The binder covers a surface of a TRASH domain-containing protein from Desulfuromonadales made up of short strands, their adjoining loops and the C-terminal helix. It is an antibody Fv, and residues are numbered sequentially along each chain. All structures and effects on binding are computed, not measured, and may be mistaken.

Target: MRFLQFLLLFWVFYALVKLLRGSTKRRSPKPEPEKTEAGEEMIQDPQCGTYVPRSLAVELVTDGRTYHFCSEKCRDAFRDSH

Starting design: VH: QVQLQHSGGGLEQPGGSLRISCAASGFTVSKSNMSWVRQAPGKGLQWVSTILANGGNTHYADSVRGRFTVSRDTSKNMVYLQMNSLRVEDTALYYCVKISLHLDFWGQGTLVTVSS VL: DIQMTQSPATLSVSPGETVTLSCRASQSVQDFLAWYRHKAGQAPMILVSGATTRASGAPARFSGSGYGTEFTLTITSLQSEDFAVYYCLQHLGGRSTFGQGTKVEVK

Initially, the light chain packs against target Gln44, Pro46, Tyr67 and Phe78 and forms a salt bridge with target Arg65. The heavy chain lies along the target's C-terminal end, from Ala77 to His82, and reaches target Asp63. Each variant is compared with its parent, the best design so far.

The variant with heavy His102 to Lys is predicted to outbind the parent. In CDR-H3, the histidine hydrogen-bonds to target Asp63 and the backbone of target His82. Lysine keeps the backbone bond, packs against His82 and forms a salt bridge with Asp63, whose carboxylate probably prefers a full positive charge. The substitution is carried forward.

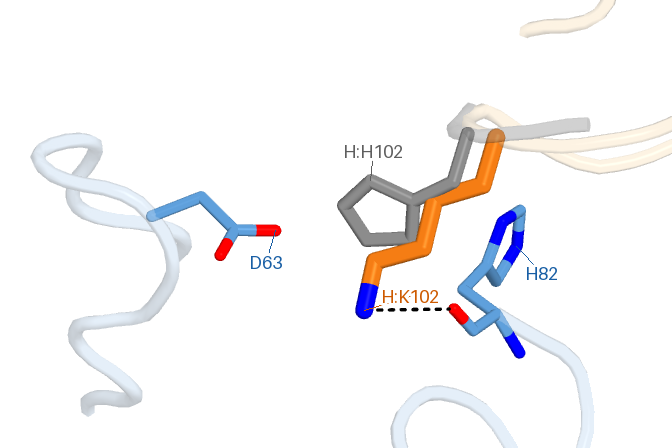
Heavy His102 to Lys beside target Asp63 and His82, with the old side chain gray, the new one orange and target residues blue. The close-ups each come from a single predicted structure, whose polar contacts are dashed; some don't hold up in repeat predictions, and the text doesn't count them.

Against the parent, light His91 to Gly is predicted to leave a far poorer binder. This CDR-L3 histidine only grazes target Pro46 and His82, yet the variant cannot be placed reliably on the target. Such slight contacts do not explain the loss; the side chain may support the loop's shape.

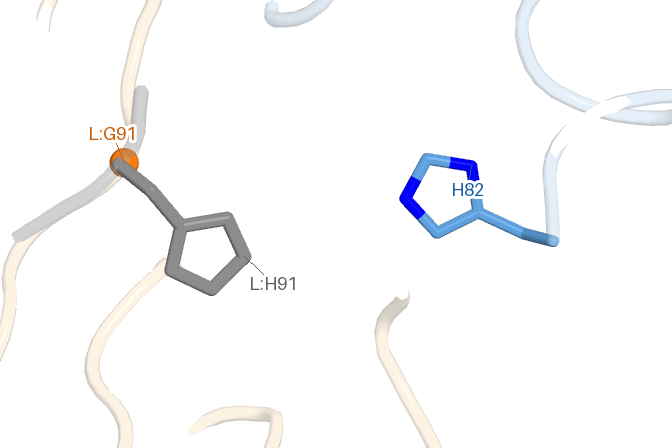
Light His91 to Gly near target His82.

In a word, the prediction for light Asp31 to Met with light Leu92 to Ile is better. Methionine in CDR-L1 still rests against target Arg65 and Tyr67 but gives up the aspartate's salt bridge and hydrogen bond to them. Isoleucine in CDR-L3 covers target Gln44 and Pro46 as leucine does. The contacts offer no clear reason for the gain, and the pair is carried forward together.

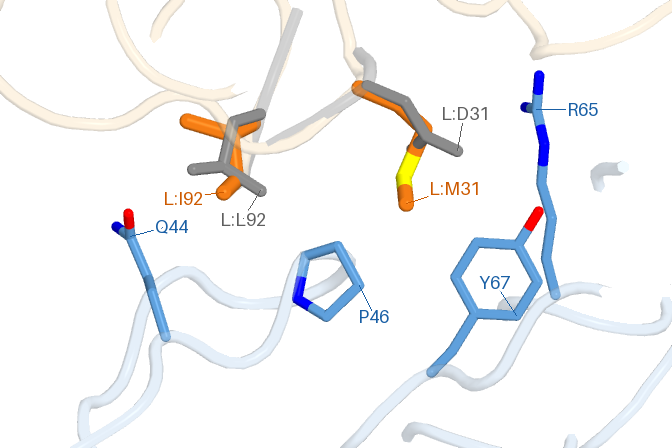
Light Asp31 to Met and Leu92 to Ile with target Gln44, Pro46, Arg65 and Tyr67.

Given heavy Leu52 to Phe and Asn54 to Met, the binder is expected to bind far worse. In the parent's CDR-H2, the leucine brushes target Gln47 and Cys48, while the asparagine contacts target Ala77 and hydrogen-bonds to target Asp80. No dependable pose emerges. Methionine cannot donate that bond, and the phenyl ring may crowd the target loop.

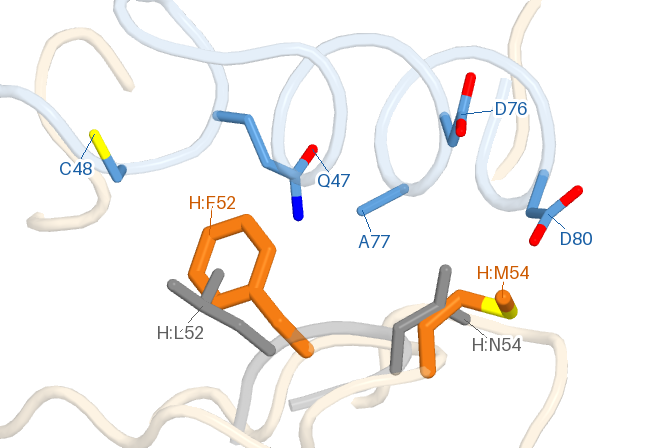
Heavy Leu52 to Phe and Asn54 to Met, overlaid on the parent's pose near target Gln47, Cys48, Ala77 and Asp80.

Relative to the parent, heavy Asn54 to Trp, Lys98 to Arg and Ser100 to Gly with light Met31 to Asp are predicted to favor complex formation. Tryptophan lies against target Ala77 and Asp80, offering a broad ring while still hydrogen-bonding to Asp80. The restored aspartate regains its bonds to target Arg65 and Tyr67. In CDR-H3, the arginine has no lasting target contact, and glycine gives up the serine's packing against target His82. Heavy Leu103 now settles onto target Ser81 and His82, whereas heavy Leu101 leaves target Tyr67 and Phe78 and heavy Lys31 loosens from Asp80. All four substitutions are carried forward, with none individually credited.

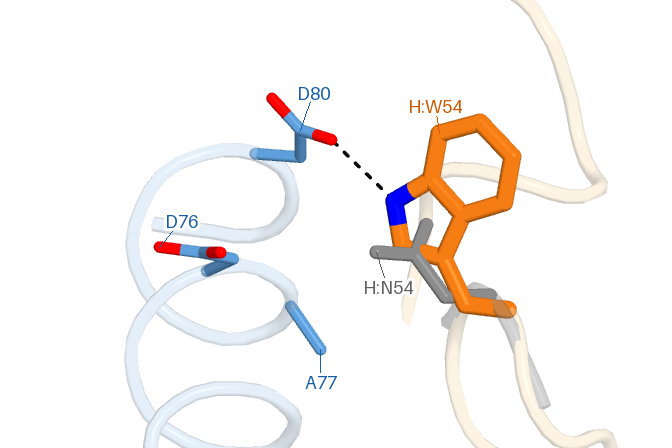
Heavy Asn54 to Trp with target Asp76, Ala77 and Asp80.

The variant with heavy Leu103 to Ile and light Gln30 to Arg, Gly93 to Ser and Gly94 to Asn is predicted to fall far short of the parent. Its pose is uncertain. In the parent, light Gln30 hydrogen-bonds to the backbone of target Gln44, and light Gly93 pairs backbone to backbone with target Pro46. Side chains on the CDR-L3 glycines could obstruct this close approach, and isoleucine could fit target Ser81 and His82 less well.

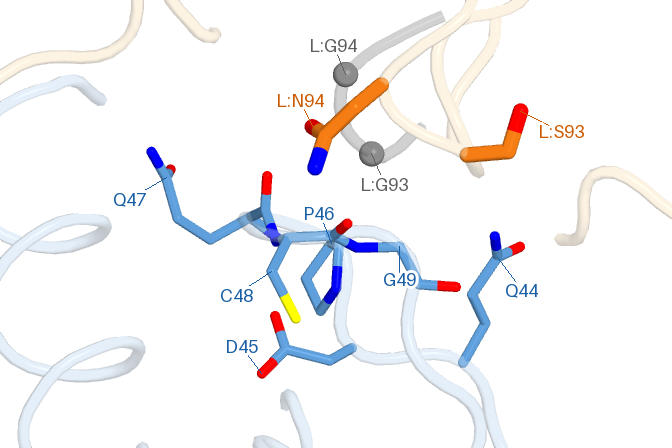
Light Gly93 to Ser and Gly94 to Asn, overlaid on the parent's pose beside target Gln44 through Gly49.

Heavy Ala53 to Val with heavy Leu103 to Ala is predicted to yield a much poorer binder than the parent. Valine in CDR-H2 gains packing against target Ala77, but the short alanine loses the leucine's hold on target Ser81 and His82. The hydrogen bond from heavy Asn33 to Ser81 also disappears, suggesting that losses at the helix end outweigh the new contact.

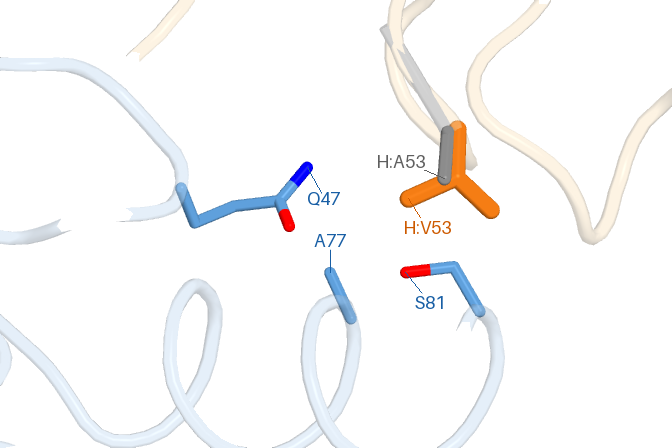
Heavy Ala53 to Val with target Gln47, Ala77 and Ser81.

For heavy Ser32 to Pro with light Phe32 to Gly, the computed verdict is much worse. The phenylalanine in CDR-L1 sits against target Pro46, Tyr67 and Phe78, a hydrophobic patch that glycine has no side chain to cover. The serine only skims target Ser81, although proline could distort CDR-H1. Either might explain why no reliable complex is found.

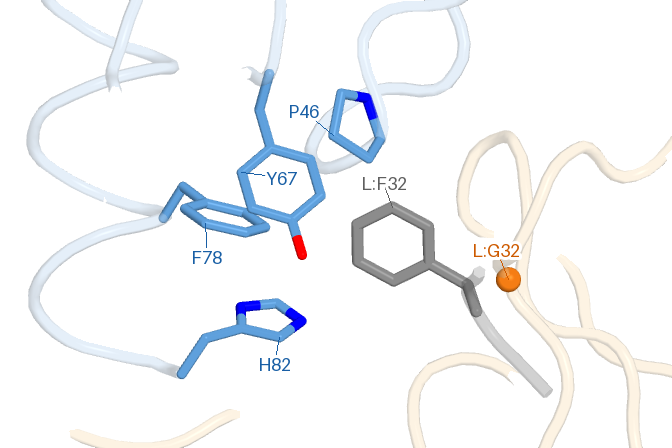
Light Phe32 to Gly, overlaid on the parent's pose with target Pro46, Tyr67, Phe78 and His82.

If given heavy Gly100 to Thr alone, the binder is expected to bind far worse. Threonine packs against target His82, which glycine hardly reaches, and the pose shifts. Heavy Leu101 regains target Tyr67 and Phe78, but heavy Asn33 and Leu103 lose their contacts with target Ser81, and heavy Trp54 loses its hydrogen bond to target Asp80. The branched side chain appears to displace the heavy chain along the helix.

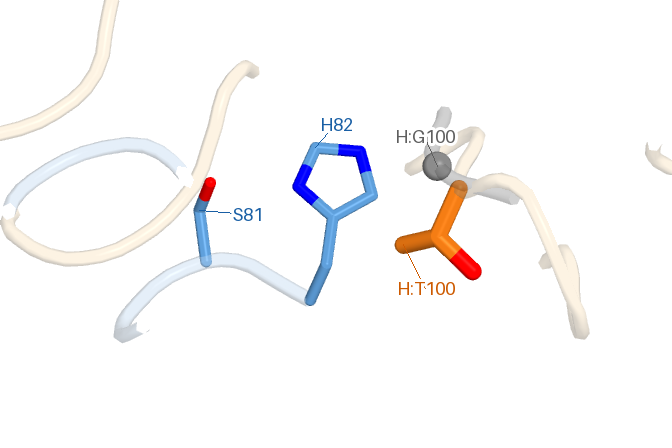
Heavy Gly100 to Thr with target Ser81 and His82, the parent overlaid on the new pose.

Relative to the parent, heavy Lys31 to Asn, Trp54 to Ala and Gly100 to Gln with light Ile92 to Leu are predicted to strongly disfavor complex formation. No pose is well defined. Alanine removes the ring that meets target Ala77 and Asp80, and glutamine adds bulk beside target Ser81 and His82. Both are plausible causes, though neither is isolated.

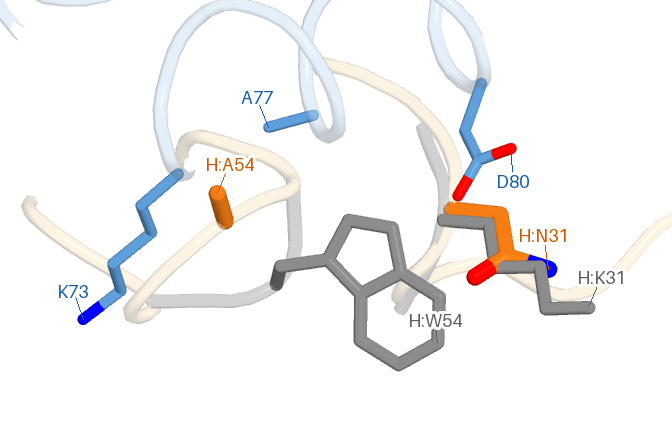
Heavy Trp54 to Ala and Lys31 to Asn, overlaid on the parent's pose with target Lys73, Ala77 and Asp80.

The variant with heavy Lys31 to Leu and light Gln27 to Val, Ile92 to Leu and Gly94 to Leu is predicted to underperform the parent severely. Valine cannot reproduce the glutamine's hydrogen bond from CDR-L1 to target Tyr51, and leucine may not fit where the glycine skirts target Gln47 and Cys48. Without a trustworthy pose, the cause remains open.

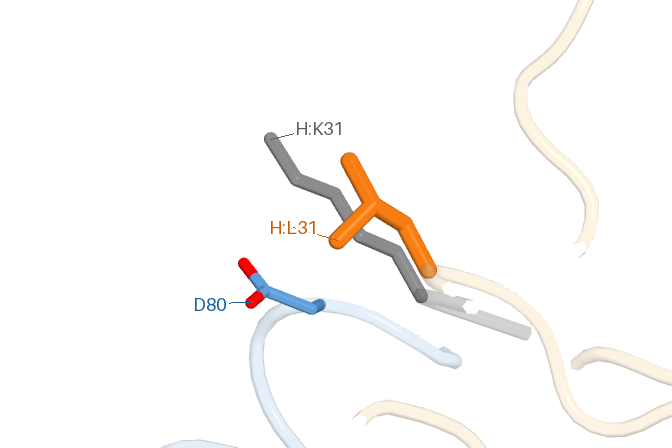
Heavy Lys31 to Leu, overlaid on the parent's pose near target Asp80.

Against the parent, heavy Ser32 to Gln and Leu103 to Thr are predicted to leave a far weaker binder. Glutamine, like serine, scarcely meets target Ser81. Threonine, smaller and more polar than leucine, no longer packs against target Ser81 and His82, and the hydrogen bonds from heavy Asn33 to Ser81 and heavy Trp54 to target Asp80 are lost. The leucine may therefore help seat the neighboring loops.

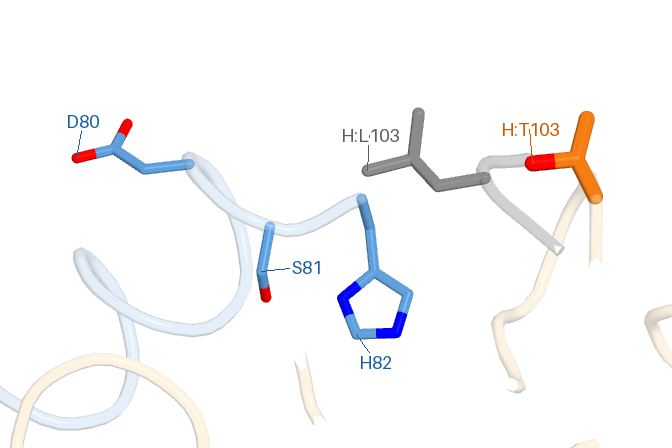
Heavy Leu103 to Thr with target Asp80, Ser81 and His82.

In a word, heavy Thr28 to Ser with light Ala51 to Gly is predicted to be neutral. These positions, in CDR-H1 and CDR-L2, have no persistent target contact before or after, so trimming a methyl group from each presumably changes little. The parent is retained.

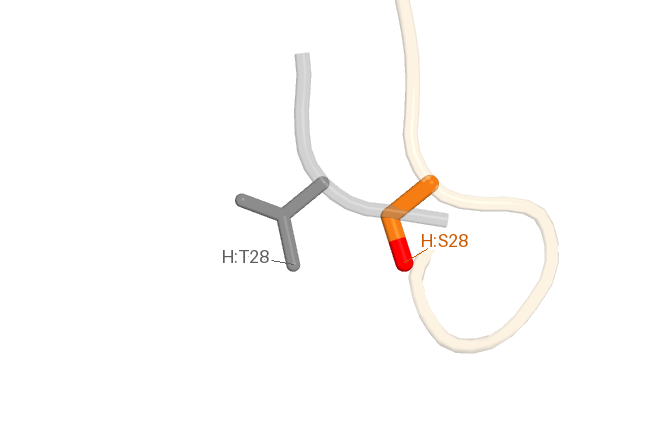
Heavy Thr28 to Ser, with no target residue near enough to draw.

Given heavy Leu101 to Arg and Lys102 to Arg with light Phe32 to His and Gly94 to Ser, the binder is expected to bind much less well. It finds no convincing pose. Polar groups replace both the leucine against target His82 and the phenyl ring on target Pro46, Tyr67 and Phe78, probably weakening the packing. Arginine could in principle keep the lysine's salt bridge to target Asp63, but its separate effect is unknown.

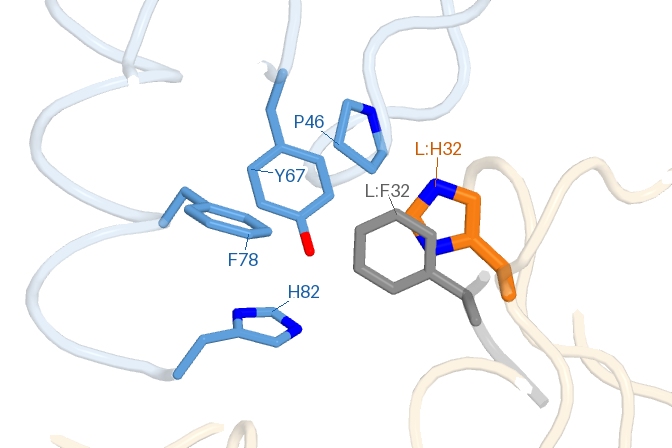
Light Phe32 to His, overlaid on the parent's pose with target Pro46, Tyr67, Phe78 and His82.

Relative to the parent, heavy Gly100 to Arg is computed to disfavor complex formation greatly. Unlike glycine, arginine packs against target Ser81 and His82 and hydrogen-bonds to their backbones, but heavy Leu103 loses both residues. The two CDR-H3 positions seem to compete for this surface, with the leucine the better occupant.

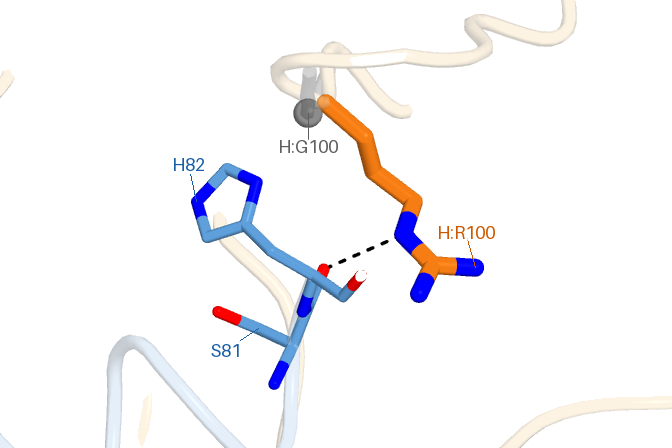
Heavy Gly100 to Arg with target Ser81 and His82.

The variant with heavy Leu52 to His and Lys102 to Asn and light Ser28 to Leu and Gln30 to Ser is predicted to trail the parent by a wide margin. Neutral asparagine cannot form the lysine's salt bridge with target Asp63, and serine may be too short to replace glutamine at the backbone of target Gln44. The pose is unresolved, so these explanations are tentative.

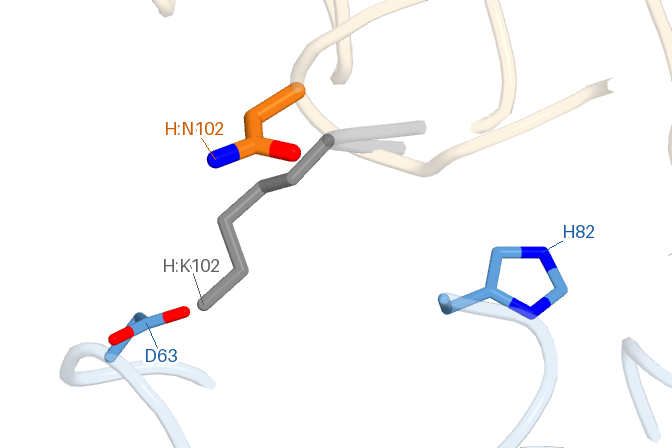
Heavy Lys102 to Asn, overlaid on the parent's pose with target Asp63 and His82.

Heavy Lys31 to Phe and Leu103 to Lys with light Ser28 to Asn and Ile92 to Phe are predicted to give a far poorer binder than the parent. The variant has no credible placement. Lysine brings a charge to where leucine rests on target Ser81 and His82, and phenylalanine may overfill the isoleucine's site at target Gln44 and Pro46. The other two positions make only glancing contact in the parent.

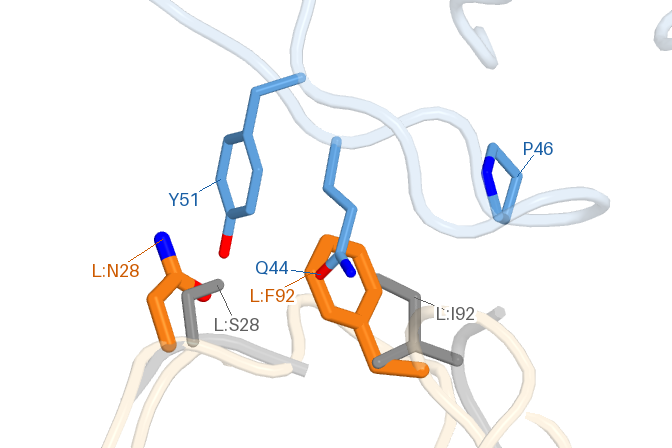
Light Ile92 to Phe and Ser28 to Asn, overlaid on the parent's pose with target Gln44, Pro46 and Tyr51.

Summed up briefly, heavy Asn33 to Asp with light Gln30 to Val, Ile92 to Leu and Gly93 to Arg is predicted to be far worse. The asparagine in CDR-H1 hydrogen-bonds to target Gln47 and Ser81, and aspartate lacks its donor group. Valine cannot make the glutamine's bond to target Gln44, and arginine may disturb the backbone pairing with target Pro46. No reliable pose is available to distinguish these possibilities.

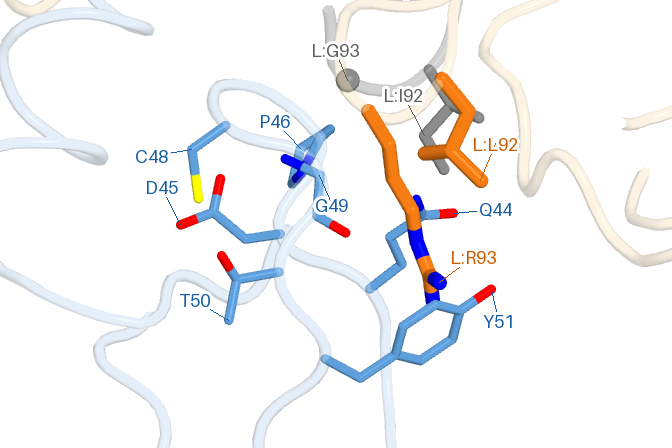
Light Gly93 to Arg and Ile92 to Leu, overlaid on the parent's pose near target Gln44, Pro46, Cys48 and Tyr51.

The best design overall carries heavy Asn54 to Trp, Lys98 to Arg, Ser100 to Gly and His102 to Lys, together with light Leu92 to Ile. It is predicted to bind far better than the starting design, and its interface is modelled with confidence.

Final design: VH: QVQLQHSGGGLEQPGGSLRISCAASGFTVSKSNMSWVRQAPGKGLQWVSTILAWGGNTHYADSVRGRFTVSRDTSKNMVYLQMNSLRVEDTALYYCVRIGLKLDFWGQGTLVTVSS VL: DIQMTQSPATLSVSPGETVTLSCRASQSVQDFLAWYRHKAGQAPMILVSGATTRASGAPARFSGSGYGTEFTLTITSLQSEDFAVYYCLQHIGGRSTFGQGTKVEVK

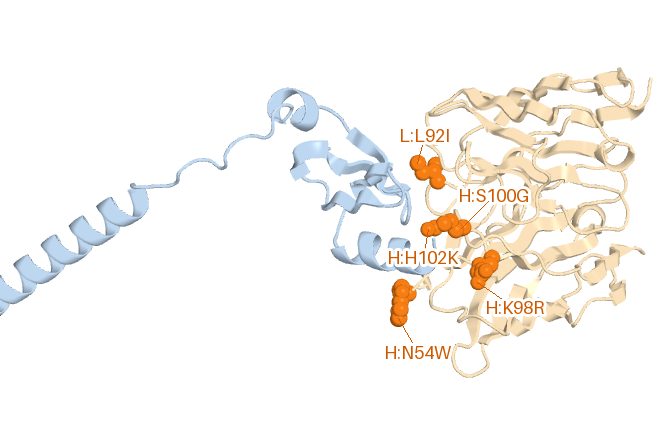
The final complex, with the target pale blue, the binder pale orange and side chains that differ from the start as orange spheres.

Around the target's helix, the predictions favor a positive charge at heavy position 102 opposite target Asp63, the only gain traced to a single substitution. They also favor glycine at heavy position 100, apparently so that heavy Leu103 can reach target Ser81 and His82 alongside heavy Leu101. Heavy Trp54 supplies a ring and a hydrogen-bond donor at target Ala77 and Asp80, and heavy Asn33 an amide between target Gln47 and Ser81.

On the light chain, the favored design places Phe32 on the hydrophobic patch of target Pro46, Tyr67 and Phe78, and aliphatic Ile92 against target Gln44 and Pro46. Light Gln27, Gln30 and the Gly93 backbone provide hydrogen bonds. Light Asp31 pairs with target Arg65, although methionine there also appears in an improved variant. These assignments rest on combined substitutions and are less certain. The predictions argue most directly against threonine or arginine at heavy position 100, despite their new contacts, and against glycine in place of light His91. More tentatively, they discourage replacing heavy Leu103 or light Phe32, and adding side chains at light Gly93 or Gly94.